The target is a Mur ligase C-terminal domain-containing protein from unclassified Planctomycetota, possibly just one domain of it: MIVLDYAHTVDSMRSLKHALFENFKFNRLILILGFSQDKDLDNILKEVATVGDSIIVTRSKNPRAALPEDLCQRIEKLCYKQPVIFDNTLDAVIEAKRIATKNDLICITGSAYVAGEAMQVLKAI

The starting design is a minibinder of 65 residues: MKEKIYLRFIGKDGKSKILELDLNEDGSISARPFGSGSFSITVKKDDPVEHYLALIEEARALYDN

Here is the predicted structure of the unmutated complex.
Amino acid sequence: MIVLDYAHTVDSMRSLKHALFENFKFNRLILILGFSQDKDLDNILKEVATVGDSIIVTRSKNPRAALPEDLCQRIEKLCYKQPVIFDNTLDAVIEAKRIATKNDLICITGSAYVAGEAMQVLKAI
Amino acid sequence: MKEKIYLRFIGKDGKSKILELDLNEDGSISARPFGSGSFSITVKKDDPVEHYLALIEEARALYDN
């Protein structure tokens, strides 16, 4: 199962978490995260990264995208997890599909740019 | 196996809406409400971000009906 989303605020991430756990039955949550660099990243990441069993950080082609390394450092400090880093959405989606088992949920979120690119990747593969 | 693909967005009522997506061979995307058959839309856009947002906007308008 794959879920596309564009949440980029604390409130929208809370809503996303609620929607995922209420509407889907899954073993593991695999998160693909990419955000714009001017967001309230620490509070947003605390909200969403804590429920990810596997976390992939990436970026879209948008020039304002936060560096995946910065997202990784914030997640390690705040949530004590070690994300896998990719510098593009294509490789992030491929990795998530490679590690996912039948009953895993992949969620792509953090910006419309990452979600749109992921959707285009999924159309092609 | 073909994976099931969903799209979550926030509706005008502030609540999560979930669409089930079909990725068509011609590059269009068909969407319907998860767990319901109340509507179906098909959208095609060349730009990935525009395509994603158009699905949301068309679906959001139909939830008000």

The site combines an exposed target strand, Met1 to Leu4, the loop after it carrying Asp5 and Tyr6, and the helices on either side. One flank runs from Ser12 to Phe24, the other from Ala112 to Lys123. The binder pairs its first strand with the target's and lays its helix against the second flank. All structures and outcomes here are computed, and none has been measured in an experiment.

## Positions 4 and 55

What happens to predicted binding if we change lysine 4 to phenylalanine and leucine 55 to lysine? It gets much weaker. Binder position 4 keeps its backbone hydrogen bond to target Ile2, but the helix residue at 55 loses its packing on target Met119, and contacts with target Met1, Asn23 and Phe24 fade elsewhere. A charge probably suits methionine poorly, though either mutation could be responsible.

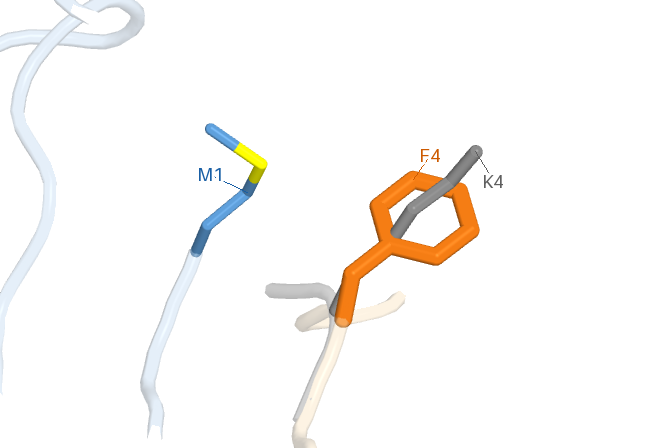
Lysine 4 to phenylalanine near target Met1, with the old side chain gray, the new one orange and target residues blue. Only one of the repeated predictions is pictured each time, with dashes for its possible hydrogen bonds; the text goes by what most predictions agree on, which may be fewer bonds.

## Position 7

Would leucine 7 to glycine be worth keeping? No, predicted binding declines. This strand position only grazes target Leu4, before and after, yet binder Tyr52 loses its hydrogen bond to target Tyr6 and its packing on Ala112 and Gly116. Flexible glycine may loosen the strand and unsettle the binder around it.

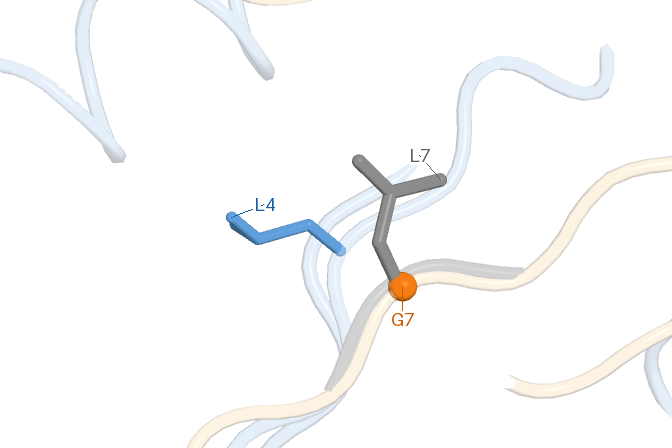
Leucine 7 to glycine beside target Leu4.

## Position 3

How would binding shift if the binder took on glutamate 3 to asparagine? It is not predicted to shift much. This loop residue still rests on target Ile2, and its salt bridge to target Lys97 becomes a hydrogen bond. A neutral polar partner seems sufficient, so glutamate stays.

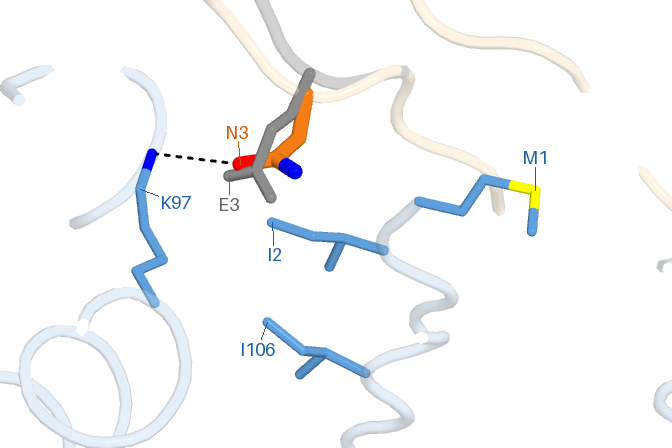
Glutamate 3 to asparagine with target Met1, Ile2, Lys97 and Ile106.

## Positions 29 and 55

Can a mutant with isoleucine 29 to glutamine and leucine 55 to arginine out-bind the best design so far? No, it is predicted to fall far short. Binder Gln29, in the third strand, still lies against target Met119 and Lys123, but Arg55 hardly reaches Met119. Binder Leu23 and Gly27 also lose their hold on the end of that target helix. Two polar replacements plausibly spoil a hydrophobic cluster, though their effects cannot be separated.

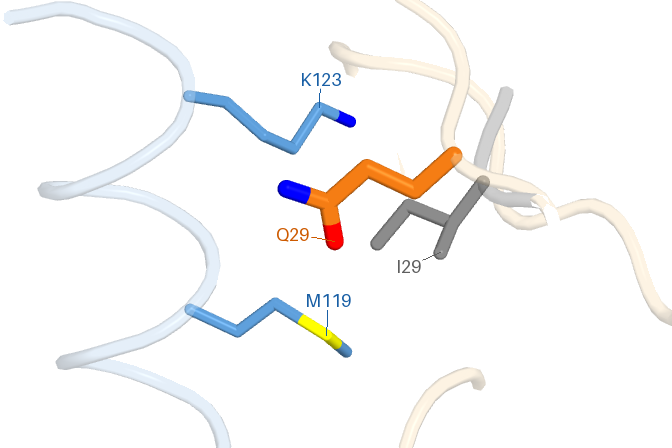
Isoleucine 29 to glutamine against target Met119 and Lys123.

## Position 52

How does the tyrosine 52 to phenylalanine mutant compare with the best design so far? It outperforms it in predicted affinity, and the mutation is carried forward. This helix residue gives up a hydrogen bond to the backbone of target Tyr6, keeps its packing on Tyr6, Ala112, Ala115, Gly116 and Met119, and adds Asp5. Binder Val49 and Leu53 now reach target Ala112 too. In this largely nonpolar spot, burying a hydroxyl may cost more than its hydrogen bond repays.

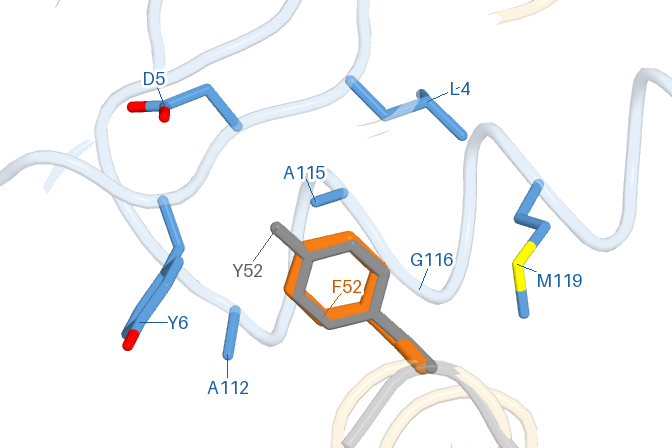
Tyrosine 52 to phenylalanine among target Asp5, Tyr6, Ala112, Ala115, Gly116 and Met119.

## Position 6

What happens if we go with tyrosine 6 to phenylalanine? Predicted binding is roughly unchanged, and tyrosine stays. Either ring on this binder strand covers target Met1, Val3 and Phe24, while the backbone pairs with Ile2 and Leu4. The hydroxyl appears dispensable.

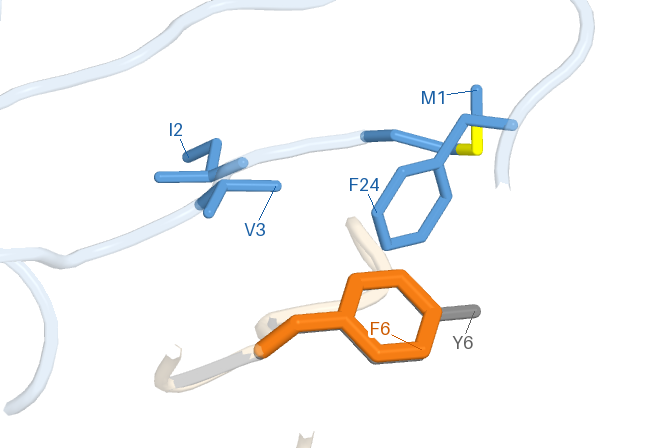
Tyrosine 6 to phenylalanine with target Met1, Ile2, Val3 and Phe24.

## Position 56

Would isoleucine 56 to glutamate be worth adopting? No, predicted binding declines sharply. Glutamate still touches target Tyr6 and even hydrogen-bonds to it, but along the binder helix Phe52 loses target Asp5 and Leu53 loses Ala112. The new bond probably cannot make up for replacing a hydrophobic side chain with a charge beside the aromatic ring.

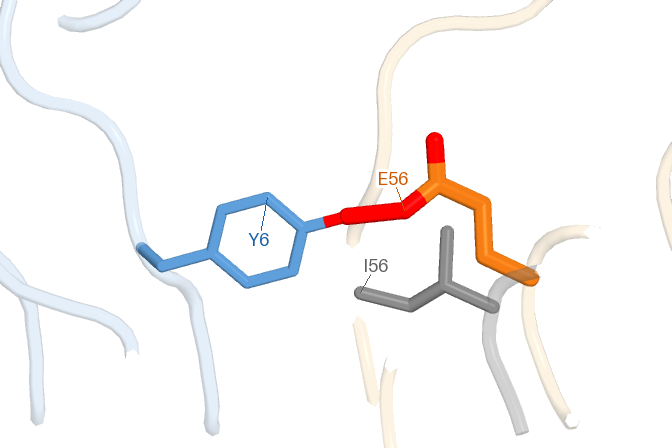
Isoleucine 56 to glutamate next to target Tyr6.

## Positions 49 and 56

How would binding shift with valine 49 to arginine and isoleucine 56 to threonine? It is predicted to weaken greatly. Binder Arg49 keeps valine's contacts with target Ala112 and Tyr113, while the smaller Thr56 only brushes target Tyr6. Binder Phe52 loses target Gly116, although Arg60 gains a hydrogen bond to target Tyr6. Poorer hydrophobic cover of that ring would fit the glutamate result, but the arginine at 49 may share the blame.

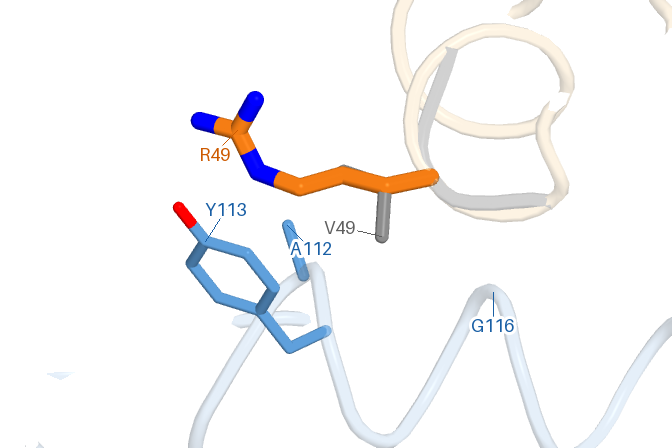
Valine 49 to arginine near target Ala112, Tyr113 and Gly116.

## Positions 7 and 52

Can leucine 7 to lysine with phenylalanine 52 to tyrosine beat the best design so far? No, it falls far short in the prediction. Binder Lys7, like leucine, scarcely meets target Leu4. Tyr52 retains the ring's packing and hydrogen-bonds to the backbone of target Asp5 and Tyr6. Restoring the hydroxyl undoes an earlier gain and the lysine may add a cost, but the contacts do not explain so large a drop.

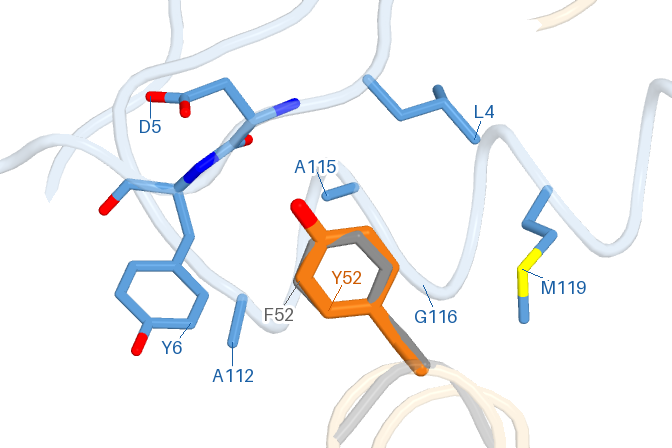
Phenylalanine 52 to tyrosine among target Asp5, Tyr6, Ala112, Ala115, Gly116 and Met119.

## Position 8

How does arginine 8 to valine compare in affinity? It is predicted to fall short of the best design so far. From the binder's first strand, arginine forms a salt bridge with target Asp5 and hydrogen bonds to Ser15 and the backbone of Ser12. Valine keeps the backbone pairing with target Leu4 and nestles against Val3, Asp5 and Leu16, but makes none of those side-chain bonds. Their loss is the likely cost.

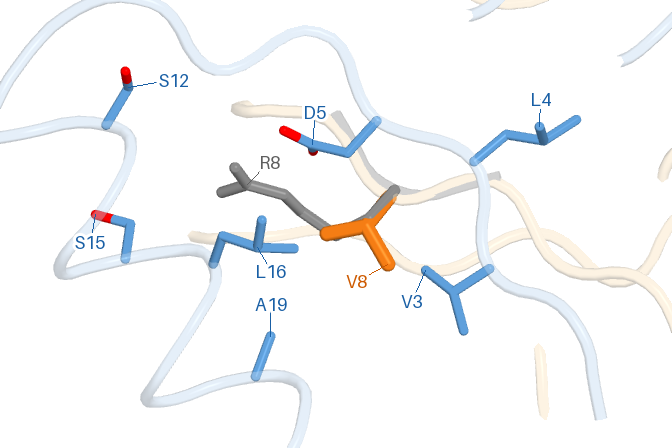
Arginine 8 to valine with target Asp5, Ser12, Ser15 and Leu16.

## Positions 6 and 50

What happens with tyrosine 6 to phenylalanine plus glutamate 50 to aspartate? Very little happens to predicted binding, and neither is kept. The binder's ring at 6 holds the same contacts, and neither acid at helix position 50 steadily touches the target.

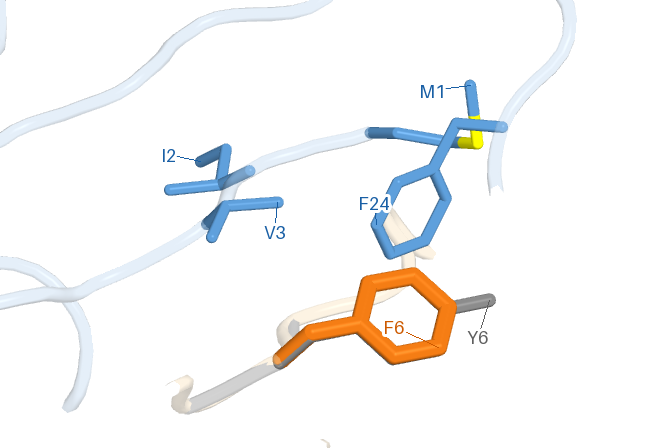
Tyrosine 6 to phenylalanine by target Met1, Ile2, Val3 and Phe24.

## Positions 23 and 65

Would leucine 23 to phenylalanine and asparagine 65 to glutamine be worth keeping? Yes, predicted binding improves, and both are carried forward. In the binder's second strand, Phe23 keeps leucine's contacts with target Leu122 and Lys123 and extends to Met119. Terminal position 65 has no lasting target contact in either form. Fuller hydrophobic packing is a plausible explanation, although neither mutation is tested alone.

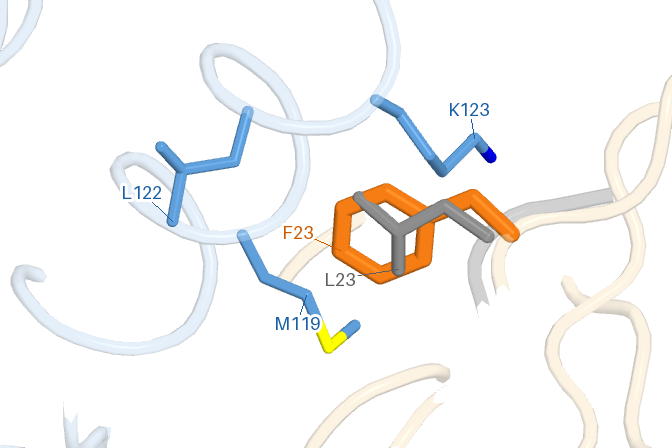
Leucine 23 to phenylalanine against target Met119, Leu122 and Lys123.

## Position 6 alongside Phe23

How would binding shift if this updated binder took on tyrosine 6 to phenylalanine? It would probably not shift, according to the prediction. Packing on target Met1, Val3 and Phe24 and the strand pairing are again preserved, and tyrosine remains.

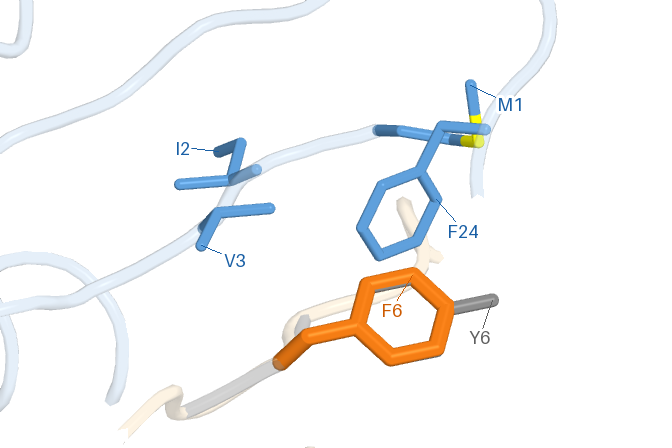
Tyrosine 6 to phenylalanine near target Met1, Ile2, Val3 and Phe24.

## Positions 4 and 6

Can lysine 4 to proline with tyrosine 6 to phenylalanine out-bind the best design so far? No, the prediction is a tie, and neither is adopted. Binder Pro4 adds a contact with target Met1 and keeps the backbone hydrogen bond to Ile2, presumably through its carbonyl, since proline has no amide hydrogen. Phe6 makes the same contacts as tyrosine.

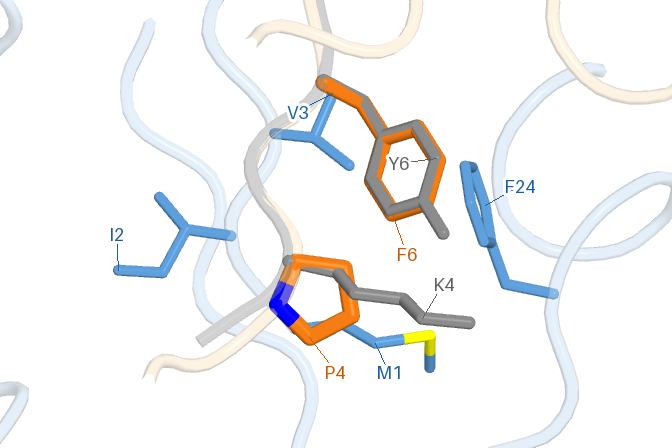
Tyrosine 6 to phenylalanine and lysine 4 to proline with target Met1, Ile2, Val3 and Phe24.

## Position 5

How does the isoleucine 5 to valine mutant compare? It closely matches the best design so far in predicted affinity, so isoleucine stays. Binder Val5 still meets target Leu122 and also touches Ile2 and Leu4. Both side chains are branched, hydrophobic and comfortable in a strand, which may make them interchangeable here.

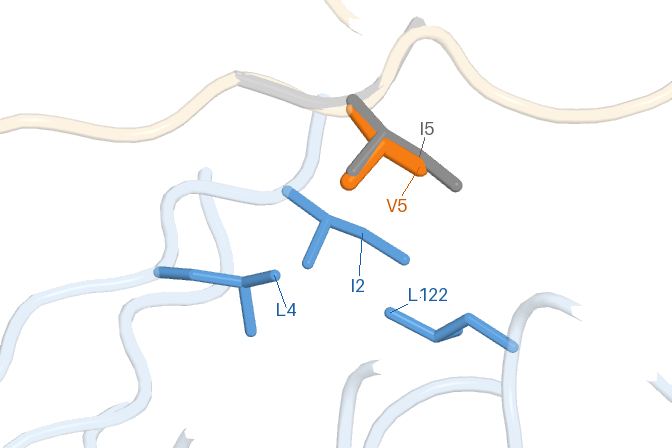
Isoleucine 5 to valine among target Ile2, Leu4 and Leu122.

## Positions 7 and 18

What happens if we change leucine 7 to proline and isoleucine 18 to proline? Predicted binding gets far weaker, and the binder can no longer be placed reliably on the target. Before, binder Leu7 skims target Leu4 and Ile18 rests on Asn23 and Phe24. With no trustworthy new contacts to inspect, a reasonable guess is that prolines in two strands disrupt the binder's sheet.

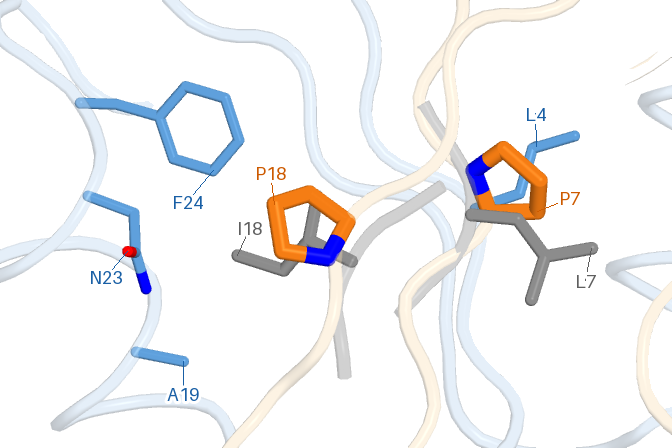
Isoleucine 18 to proline and leucine 7 to proline with target Leu4, Ala19, Asn23 and Phe24.

## Positions 6 and 52

Would tyrosine 6 to phenylalanine and phenylalanine 52 to leucine be worth keeping? Not especially, as predicted binding barely changes. Binder position 6 keeps its contacts. Leu52 lets go of target Asp5 and Tyr6 but still covers Ala112, Ala115, Gly116 and Met119.

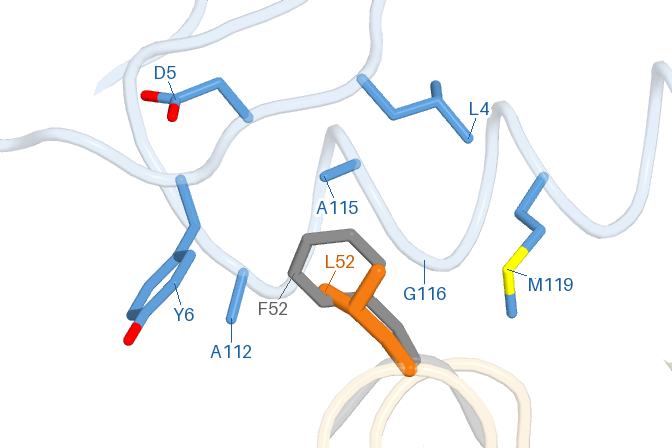
Phenylalanine 52 to leucine among target Asp5, Tyr6, Ala112, Ala115, Gly116 and Met119.

## Position 52 on its own

How would binding shift with only phenylalanine 52 to leucine? It is expected to stay level, and phenylalanine is retained. Leucine again covers the target helix without reaching Asp5 or Tyr6, while binder Leu7 gains target Leu4 and Leu53 loses Ala112. Nonpolar bulk seems to matter more here than an aromatic ring.

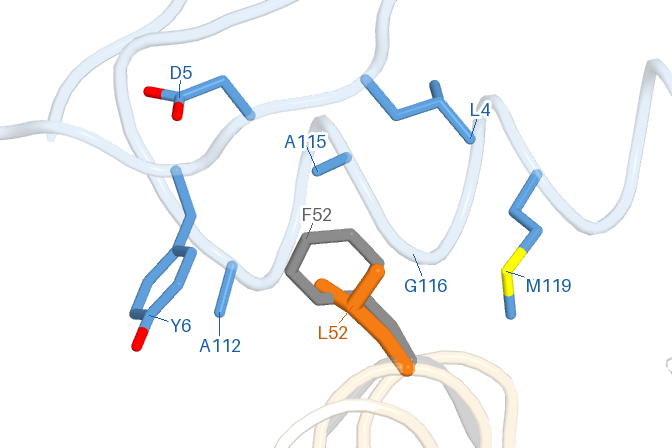
Phenylalanine 52 to leucine with target Leu4, Asp5, Tyr6, Ala112, Ala115, Gly116 and Met119.

## Position 4 on its own

Can lysine 4 to proline alone out-bind the best design so far? No, it ties in the prediction, and lysine stays. The backbone hydrogen bond to target Ile2 persists, this time without a Met1 contact. This binder loop position appears to contribute mainly through its backbone.

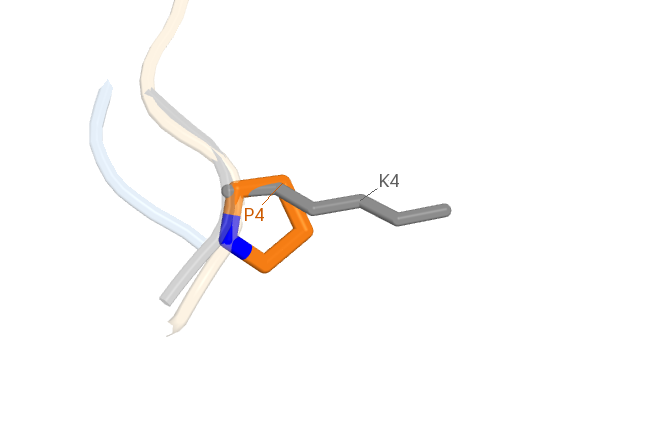
Lysine 4 to proline, with no target residue close enough to be drawn.

## What this target wants

The best design overall carries tyrosine 52 to phenylalanine, leucine 23 to phenylalanine and asparagine 65 to glutamine. It is predicted to bind better than the start, with a confidently modelled interface: MKEKIYLRFIGKDGKSKILELDFNEDGSISARPFGSGSFSITVKKDDPVEHFLALIEEARALYDQ

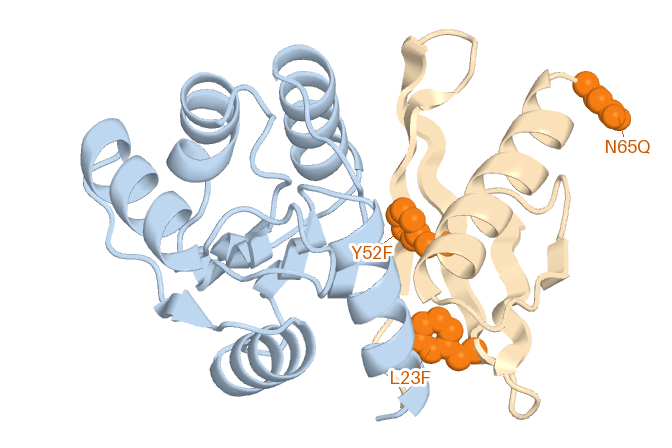
The whole final complex, with the target pale blue, the binder pale orange and side chains that differ from the start as orange spheres.

The predictions favor a binder that pairs its backbone with target Ile2 and Leu4 through positions 4, 6 and 8. Position 6 can cover target Met1, Val3 and Phe24 with either tyrosine or phenylalanine. At position 8, arginine is preferred to valine, apparently for its reach to target Asp5, Ser12 and Ser15.

Against the target's Ala112 to Lys123 helix, the predictions favor nonpolar side chains: phenylalanine or leucine at binder position 52, and isoleucine at 56 over neighboring target Tyr6. Binder Phe23, Ile29 and Leu55 around target Met119, and Val49 against Ala112 and Tyr113, belong to the preferred design too, though that evidence comes from paired mutations. Binder positions 3, 4, 5 and 50 tolerate some change.

The predictions argue against charges or polar groups in these hydrophobic patches, even when they bring a new hydrogen bond, and against glycine at position 7 or prolines within the binder's strands.